The binder covered a surface formed mainly by β-strands and their adjoining loops on a lipoprotein from Bacillales. This surface was rich in serine and glycine, with charged and aromatic side chains scattered among them.

Target sequence: MKKILPLLLFTILTLTACTETTDNTKNKVTDNKTTNYNYEFIGESEHWEAEYIYQGTETTRKNDKGVISYSNKDNYELVLKFKGSLKELSSMKKLEYSFKTNSSSGESKAEFPEPPKERVFTSRGSSEGGAKVDKDEVIQVHVKWNESEESFELHNKKK

Starting design, a minibinder of 91 residues: MLDFEVESYEVLSEDDDSTSYRVTLRIRVNGRPLTQALEVSAVGSRSSAETDDGDPVTISDARLDRRDGKPYLFVTVRVNDEPPVTREFEL

A model of the two together, with the target as the first chain:
């Protein structure tokens, strides 16, 4: 018999939410302001196109001593798509790619014992308490595959 | 003053002889918290970020290794130009 169903139950909320106000006895900051944001940065080079999907929440609070604090909670997904020929894709043995914002960076490496069959490569991350990526920021992407390499910029798709 | 610990982890994939996790680290720099989640496998991962106060924090190596059949996470963190600190965690 086929074991077709074991994967369908995985849909776990990776926790959008440690978020409720569990007890009303917690500090009642009337100056708590929350802003949600969702940016999509895109760009391309001769052999690659990429999308950096960035979303999160920025909170500004004023405590009972008048001190103002801010916090940022975000996540990203970098989606990288190879635009070269199928022959070039089937000869790919190594892939390294990185992104860099004004305040952060990430790097991924892969080696393929057999050539990839899909053109799309993704990586994900998140943070809380780090600096926010600005909506007008330019994100640098660098891609190296086999002996080739390209660099390009991502710009906010909107505006 | 640098301190960091694994806040949580979840398995992303299991294949023949490879496994990957999403690991959430809680990092404290001079009492200021920074939480970062990243994907980790036997091939090391790297990332960097600045805290809200502008302190650069680099995770220069985050990788999985097995010891006596148990998965261990090795994490190396550097803050500013201070010496890096490596810790291991049994997952």
């Amino acid at each position: 018999m086929k074991k077709i169903l074991p994967l369908l139950l995985f849909t776990i909320l990776t926790l959008t939410a440690c978020t409720e106000t569990t007890d009303n006895t917690k500090n009642k900051v009337t100056d708590n302001k929350t802003t949600n944001y969702n940016y999509e940065f895109i760009g391309e080079s001769e052999h690659w196109e990429a999308e950096y999907i960035y979303q999160g929440t920025e909170t500004t609070r004023k405590n009972d001593k008048g001190v103002i604090s801010y916090s940022n909670k975000d996540n990203y997904e970098l989606v990288l798509k190879f635009k070269g020929s199928l022959k070039e894709l089937s000869s790919m043995k190594k892939l390294e790619y990185s992104f860099k914002t004004n305040s952060s960076s990430g790097e991924s490496k892969a080696e393929f014992p057999e050539p990839p069959k899909e053109r799309v490569f993704t990586s994900r991350g998140s943070s809380e308490g780090g600096a926010k990526v600005d909506k007008d920021e330019v994100i640098q992407v660098h891609v190296k595959w086999n002996e080739s390499e390209e660099s390009f910029e991502l710009h906010n798709k909107k505006k | 003053m640098l301190d960091f610990e694994v806040e949580s982890y979840e398995v992303l994939s299991e294949d023949d002889d490879s496994t990957s996790y999403r690991v959430t680290l809680r990092i404290r720099v001079n009492g200021r918290p920074l939480t970062q989640a990243l994907e980790v496998s036997a091939v090391g991962s790297r990332s960097s970020a600045e805290t809200d106060d502008g302190d650069p924090v680099t995770i220069s190596d985050a990788r999985l290794d097995r010891r006596d059949g148990k998965p261990y996470l090795f994490v190396t963190v550097r803050v500013n130009d201070e010496p890096p600190v490596t810790r291991e965690f049994e997952l």

All structures and effects described here were predicted by computation, and none was checked by experiment. Each design was made from the best design so far, termed the incumbent, and compared with it.

## Design 1: E39S

E39S replaced a glutamate in the binder's third strand with a short, neutral serine. The starting design could not be placed reliably on the target, so E39 had no assignable partners. Predicted binding was weaker, and the substitution was dropped. The variant's placement was also uncertain, leaving no contacts to explain the decline.

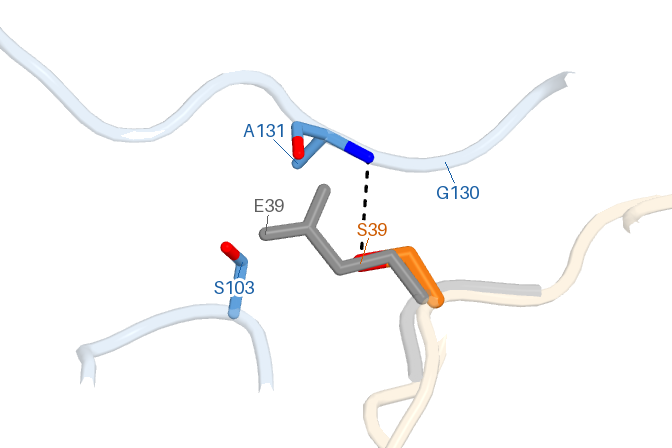
Binder substitution E39S with the binders superposed, showing the old side chain in gray, the new one in orange, and target residues S103, G130 and A131 in blue. In every panel, a dashed line is a polar contact in that particular model; the text goes by what most predictions agree on, which may be fewer bonds.

## Design 2: R46Q

In the binder's fourth strand, R46Q exchanged an arginine of undetermined contacts for glutamine. Computed binding went down, and the starting design remained the incumbent. No dependable binding mode emerged. Glutamine retains hydrogen-bonding groups but lacks a positive charge, a loss that may have mattered here.

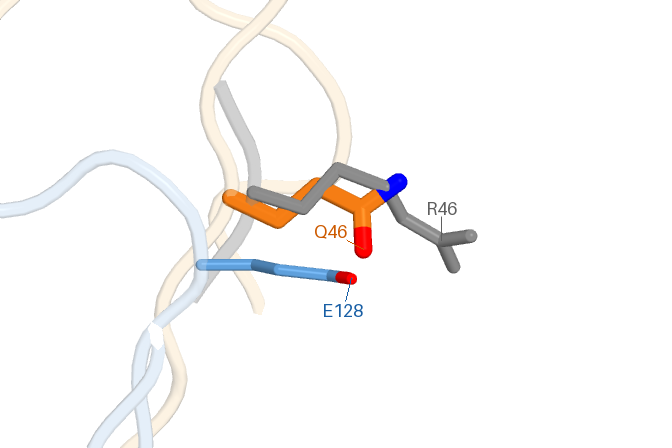
Binder substitution R46Q with the binders superposed and target residue E128 drawn.

## Design 3: L34Q

L34Q put a polar amide in place of a leucine in the binder's third strand, whose target partners were likewise unknown. The variant had weaker predicted binding and was set aside. Its position on the target was unresolved, so a need for nonpolar surface at this site was only a conjecture.

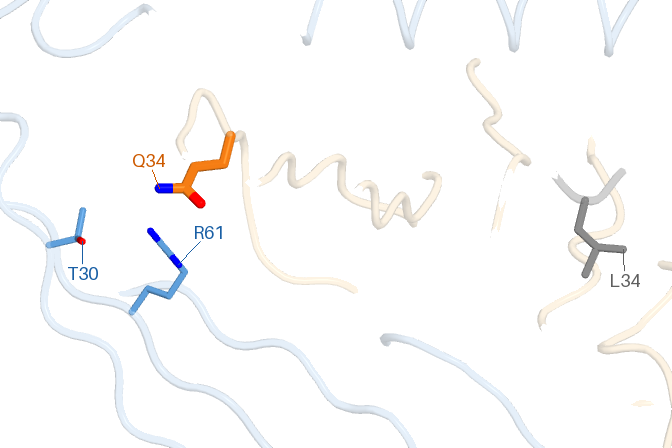
Binder substitution L34Q in an overlay of the two binders, with target residues T30 and R61.

## Design 4: S48N

Binder residue S48, in the fourth strand and without established contacts, was changed to asparagine. Computed binding fell, and serine was retained. No partners could be assigned to N48 either. Asparagine is larger than serine and generally less suited to strands, and either property could have contributed.

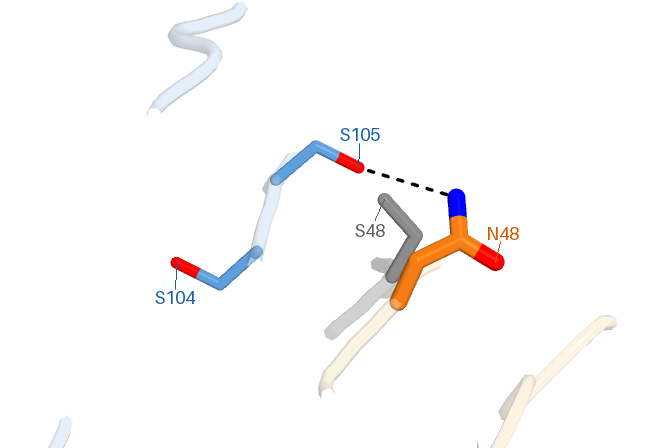
Binder substitution S48N, shown with target residues S104 and S105.

## Design 5: E39T

E39T introduced threonine, a β-branched residue common in strands, at binder position 39, where the glutamate's contacts were still undefined. Predicted binding was weaker than for the incumbent, which was kept. The complex remained uncertain. Serine and threonine both shortened the side chain and removed its charge, suggesting that reach or charge mattered more than strand preference.

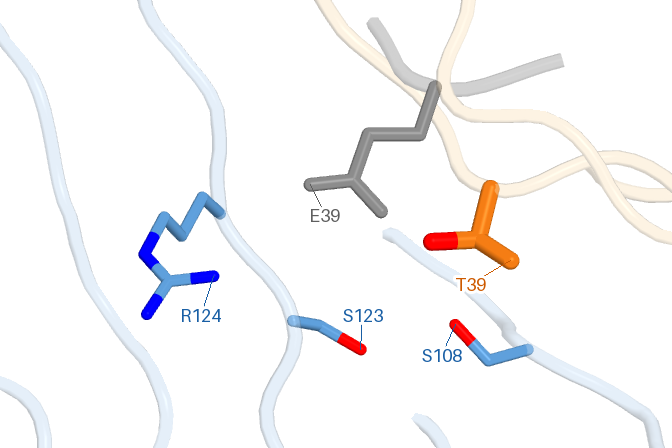
Binder substitution E39T, shown with target residues S108, S123 and R124.

## Design 6: R46P

R46P placed proline in the binder's fourth strand, replacing the arginine whose partners had not been resolved. Computed binding went down, and the substitution was discarded. The variant had no trustworthy placement. Like glutamine, proline removed the positive charge; it also lacks a backbone NH and may have disturbed strand pairing.

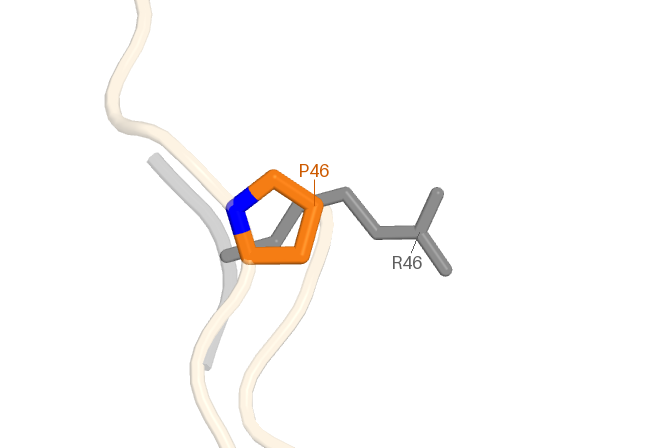
Binder substitution R46P with the binders superposed and no target residue close enough to be drawn.

## Design 7: L34H

Histidine replaced binder residue L34, which still had no defined contact with the target. The result was weaker predicted binding, leaving the starting design as the incumbent. Contacts could not be read reliably for H34. Both replacements at this position were more polar than leucine, consistent with a preference for an aliphatic side chain.

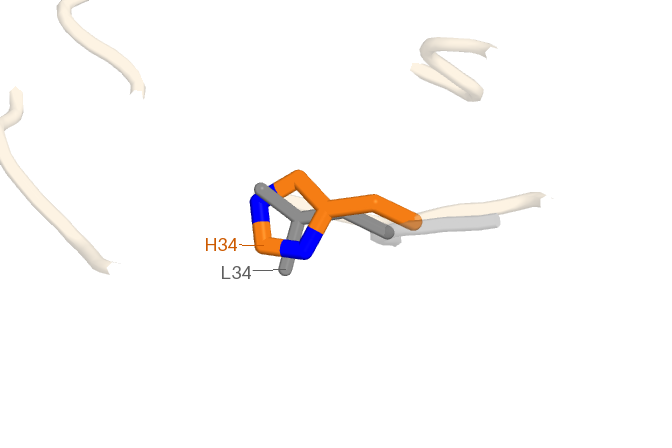
Binder substitution L34H in an overlay of the two binders, with no target residue within drawing range.

## Design 8: V75L

V75L lengthened a hydrophobic side chain in the binder's sixth strand by one carbon. As elsewhere in the starting design, the valine's relation to the target was unknown. Predicted binding was stronger, and this design became the incumbent.

The binder now adopted a defined position, although L75 made no persistent contact with the target. The gain was therefore probably indirect. Leucine may have improved packing within the binder and steadied its strands, but the interface contacts did not establish this.

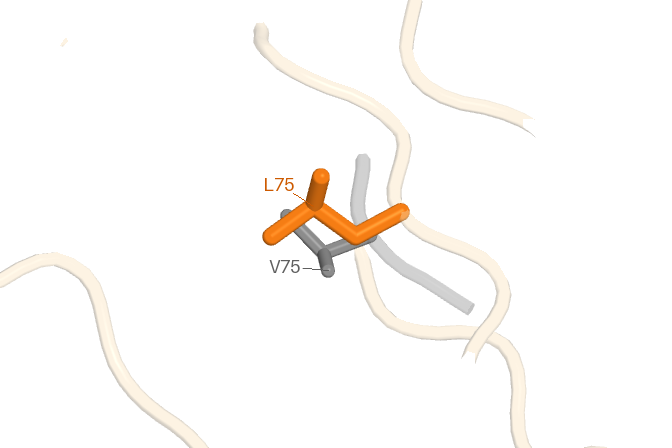
Binder substitution V75L, with no target residue near enough to be shown.

## Design 9: E39R

On the V75L background, E39R reversed the charge at binder position 39. In the incumbent, E39 formed a hydrogen bond to the backbone of target R124. Computed binding dropped sharply, and the substitution was rejected.

The variant could no longer be placed with confidence. An arginine side chain cannot stand in for a carboxylate as a hydrogen-bond acceptor, and its positive charge may also have been repelled by target R124.

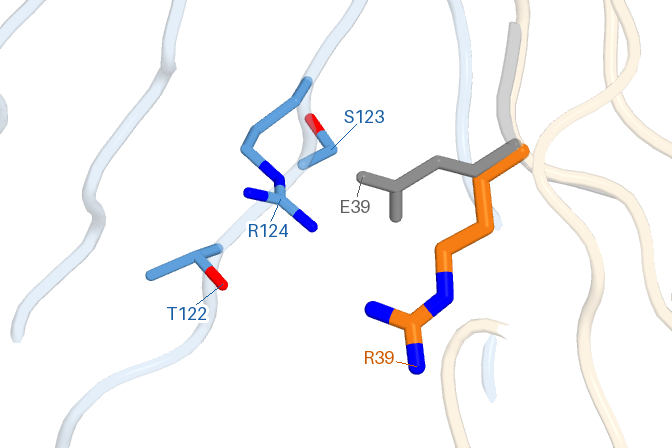
Binder substitution E39R with the binders superposed, shown with target residues T122, S123 and R124.

## Design 10: E39Q

E39Q converted the same binder glutamate, hydrogen-bonded to the main chain of target R124, into a neutral amide of nearly identical size. Predicted binding was much weaker, so the V75L design remained the incumbent.

The defined binding mode was again lost. Because glutamine preserves length and can still form hydrogen bonds, the result pointed to the negative charge as the important property. That reading also fitted the serine, threonine and arginine variants.

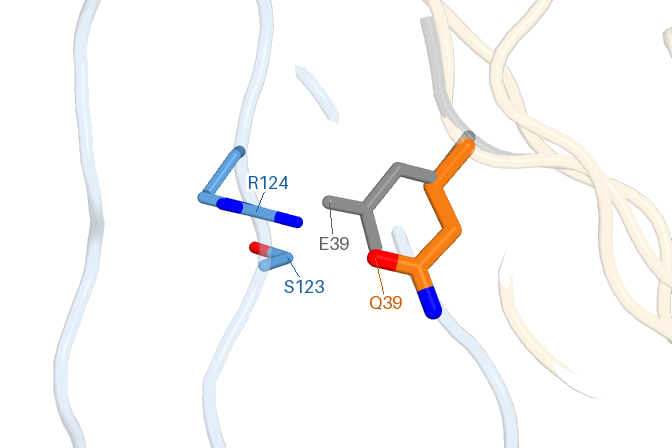
Binder substitution E39Q in an overlay of the two binders, with target residues S123 and R124.

## Design 11: V11T

In the binder's first strand, V11T exchanged a methyl group for a hydroxyl while keeping the branched shape. V11 had no consistent contact with the target. Computed binding went up, and the design carrying V11T+V75L became the incumbent.

T11 had no lasting target partner either, so the contacts did not explain the gain. One possibility was that a polar, strand-compatible residue better suited this part of the binder's own fold.

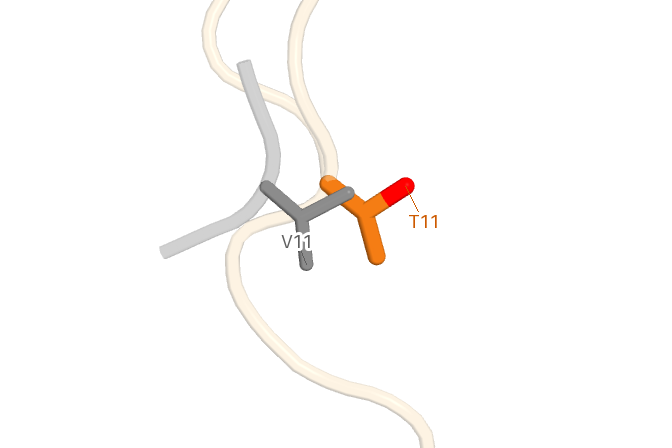
Binder substitution V11T, with no target residue close enough to appear.

## Design 12: A49R

A49R replaced a small alanine in the binder's fourth strand with a long, positively charged arginine. A49 had only grazed target S103 and S104. Predicted binding became much stronger, making V11T+A49R+V75L the incumbent.

R49 formed a salt bridge with target D74, made a hydrogen bond to target S127 and lay against target G130. Its length probably gave access to partners beyond the reach of alanine. The guanidinium group can pair with a carboxylate while donating a further hydrogen bond, and glycine, lacking a side chain, leaves room for close approach to the backbone.

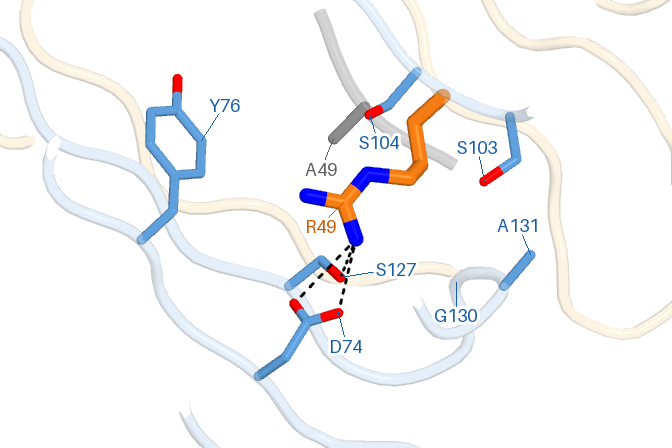
Binder substitution A49R, shown with target residues D74, Y76, S103, S104, S127, G130 and A131.

## Design 13: D52W

D52W introduced tryptophan into the binder loop following the fourth strand. D52 rested against target G129, and the two residues shared a main-chain hydrogen bond. Computed binding fell steeply, and the incumbent was unchanged.

No reliable arrangement of the complex was found for the variant. Although tryptophan could in principle make the same backbone bond, its bulky ring may have prevented the close approach required. Aspartate also often stabilizes turns, so its removal could have reshaped the loop.

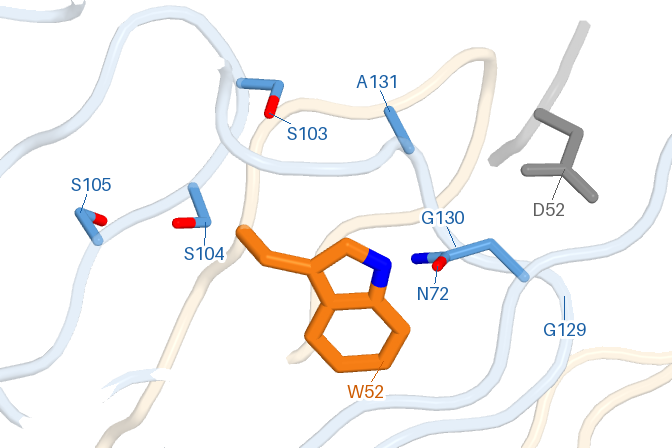
Binder substitution D52W with the binders superposed, shown with target residues N72, S103 to S105 and G129 to A131.

## Design 14: T51N

Binder residue T51, at the end of the fourth strand, was changed to asparagine. The threonine made only glancing contact with target G129, G130 and A131. The variant's predicted binding was far weaker, and it was not carried forward.

N51 made no sustained contact with the target, the binder shifted, and the hydrogen bond between binder S48 and target S105 was lost. The β-branched threonine may have held the strand in a shape that aligned its neighbors, which would explain why a residue with so little direct contact mattered so much.

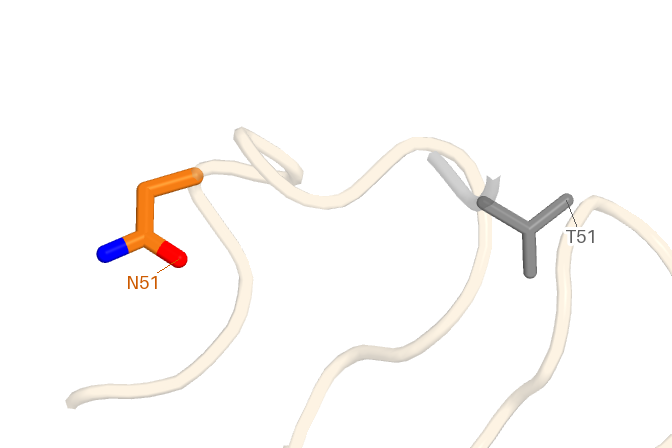
Binder substitution T51N with the binders superposed and no target residue within drawing range.

## Design 15: E39G

E39G removed the side chain at binder position 39. In the current incumbent, E39 only brushed target S123 and R124. Computed binding went down by a large margin, and glutamate was retained.

The binder's placement became uncertain, a result that such light contacts did not readily explain. As with every other replacement here, the negative charge was lost, possibly removing a longer-range attraction to target R124. The flexibility of glycine may also have loosened the third strand.

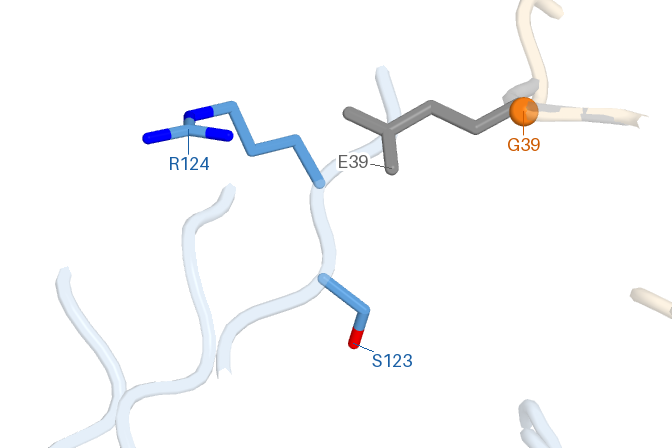
Binder substitution E39G in an overlay of the two binders, with target residues S123 and R124.

## Final design and interface

The best design was design 12, carrying V11T+A49R+V75L. Its predicted binding was much stronger than that of the starting design, and its interface was modelled with confidence.

Final sequence: MLDFEVESYETLSEDDDSTSYRVTLRIRVNGRPLTQALEVSAVGSRSSRETDDGDPVTISDARLDRRDGKPYLFLTVRVNDEPPVTREFEL

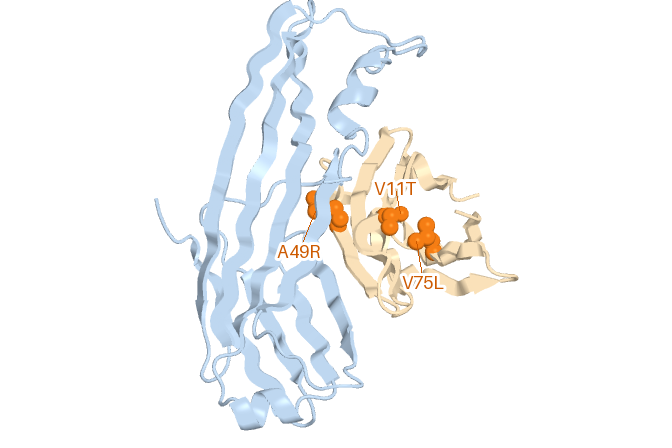
The whole final complex, with the target in pale blue, the binder in pale orange and the side chains that differ from the starting design as orange spheres.

The predictions favored a binder that paired its backbone with the target's serine- and glycine-rich segments. In the binder's third strand, T35 and A37 made main-chain hydrogen bonds with target E128 and S126, respectively. Along the fourth strand and the following loop, binder R46 paired with target E107, binder S48 with target S105, binder E50 with target S103 and A131, and binder D52 with target G129.

On this framework, the clearest side-chain preference was for arginine at binder position 49, within reach of target D74 and S127. The predictions also favored keeping arginine at 46 for its salt bridge to target E107, a small hydroxyl at 48 for target S105, and both leucine at 34 and a compact aspartate at 52 against target G129. Binder V43 packed against target K109, and binder R22 lay near the like-charged target R124, but neither position was varied.

Direct contact was an incomplete guide. Predicted binding benefited from an acidic residue at binder position 39 and threonine at 51 despite their marginal contacts, and from T11 and L75, which had no stable target partners. The changes to avoid, according to these predictions, were neutralizing or reversing the charge at 39, polar replacements at 34, glutamine or proline at 46, asparagine at 48 or 51, and a bulky aromatic side chain at 52.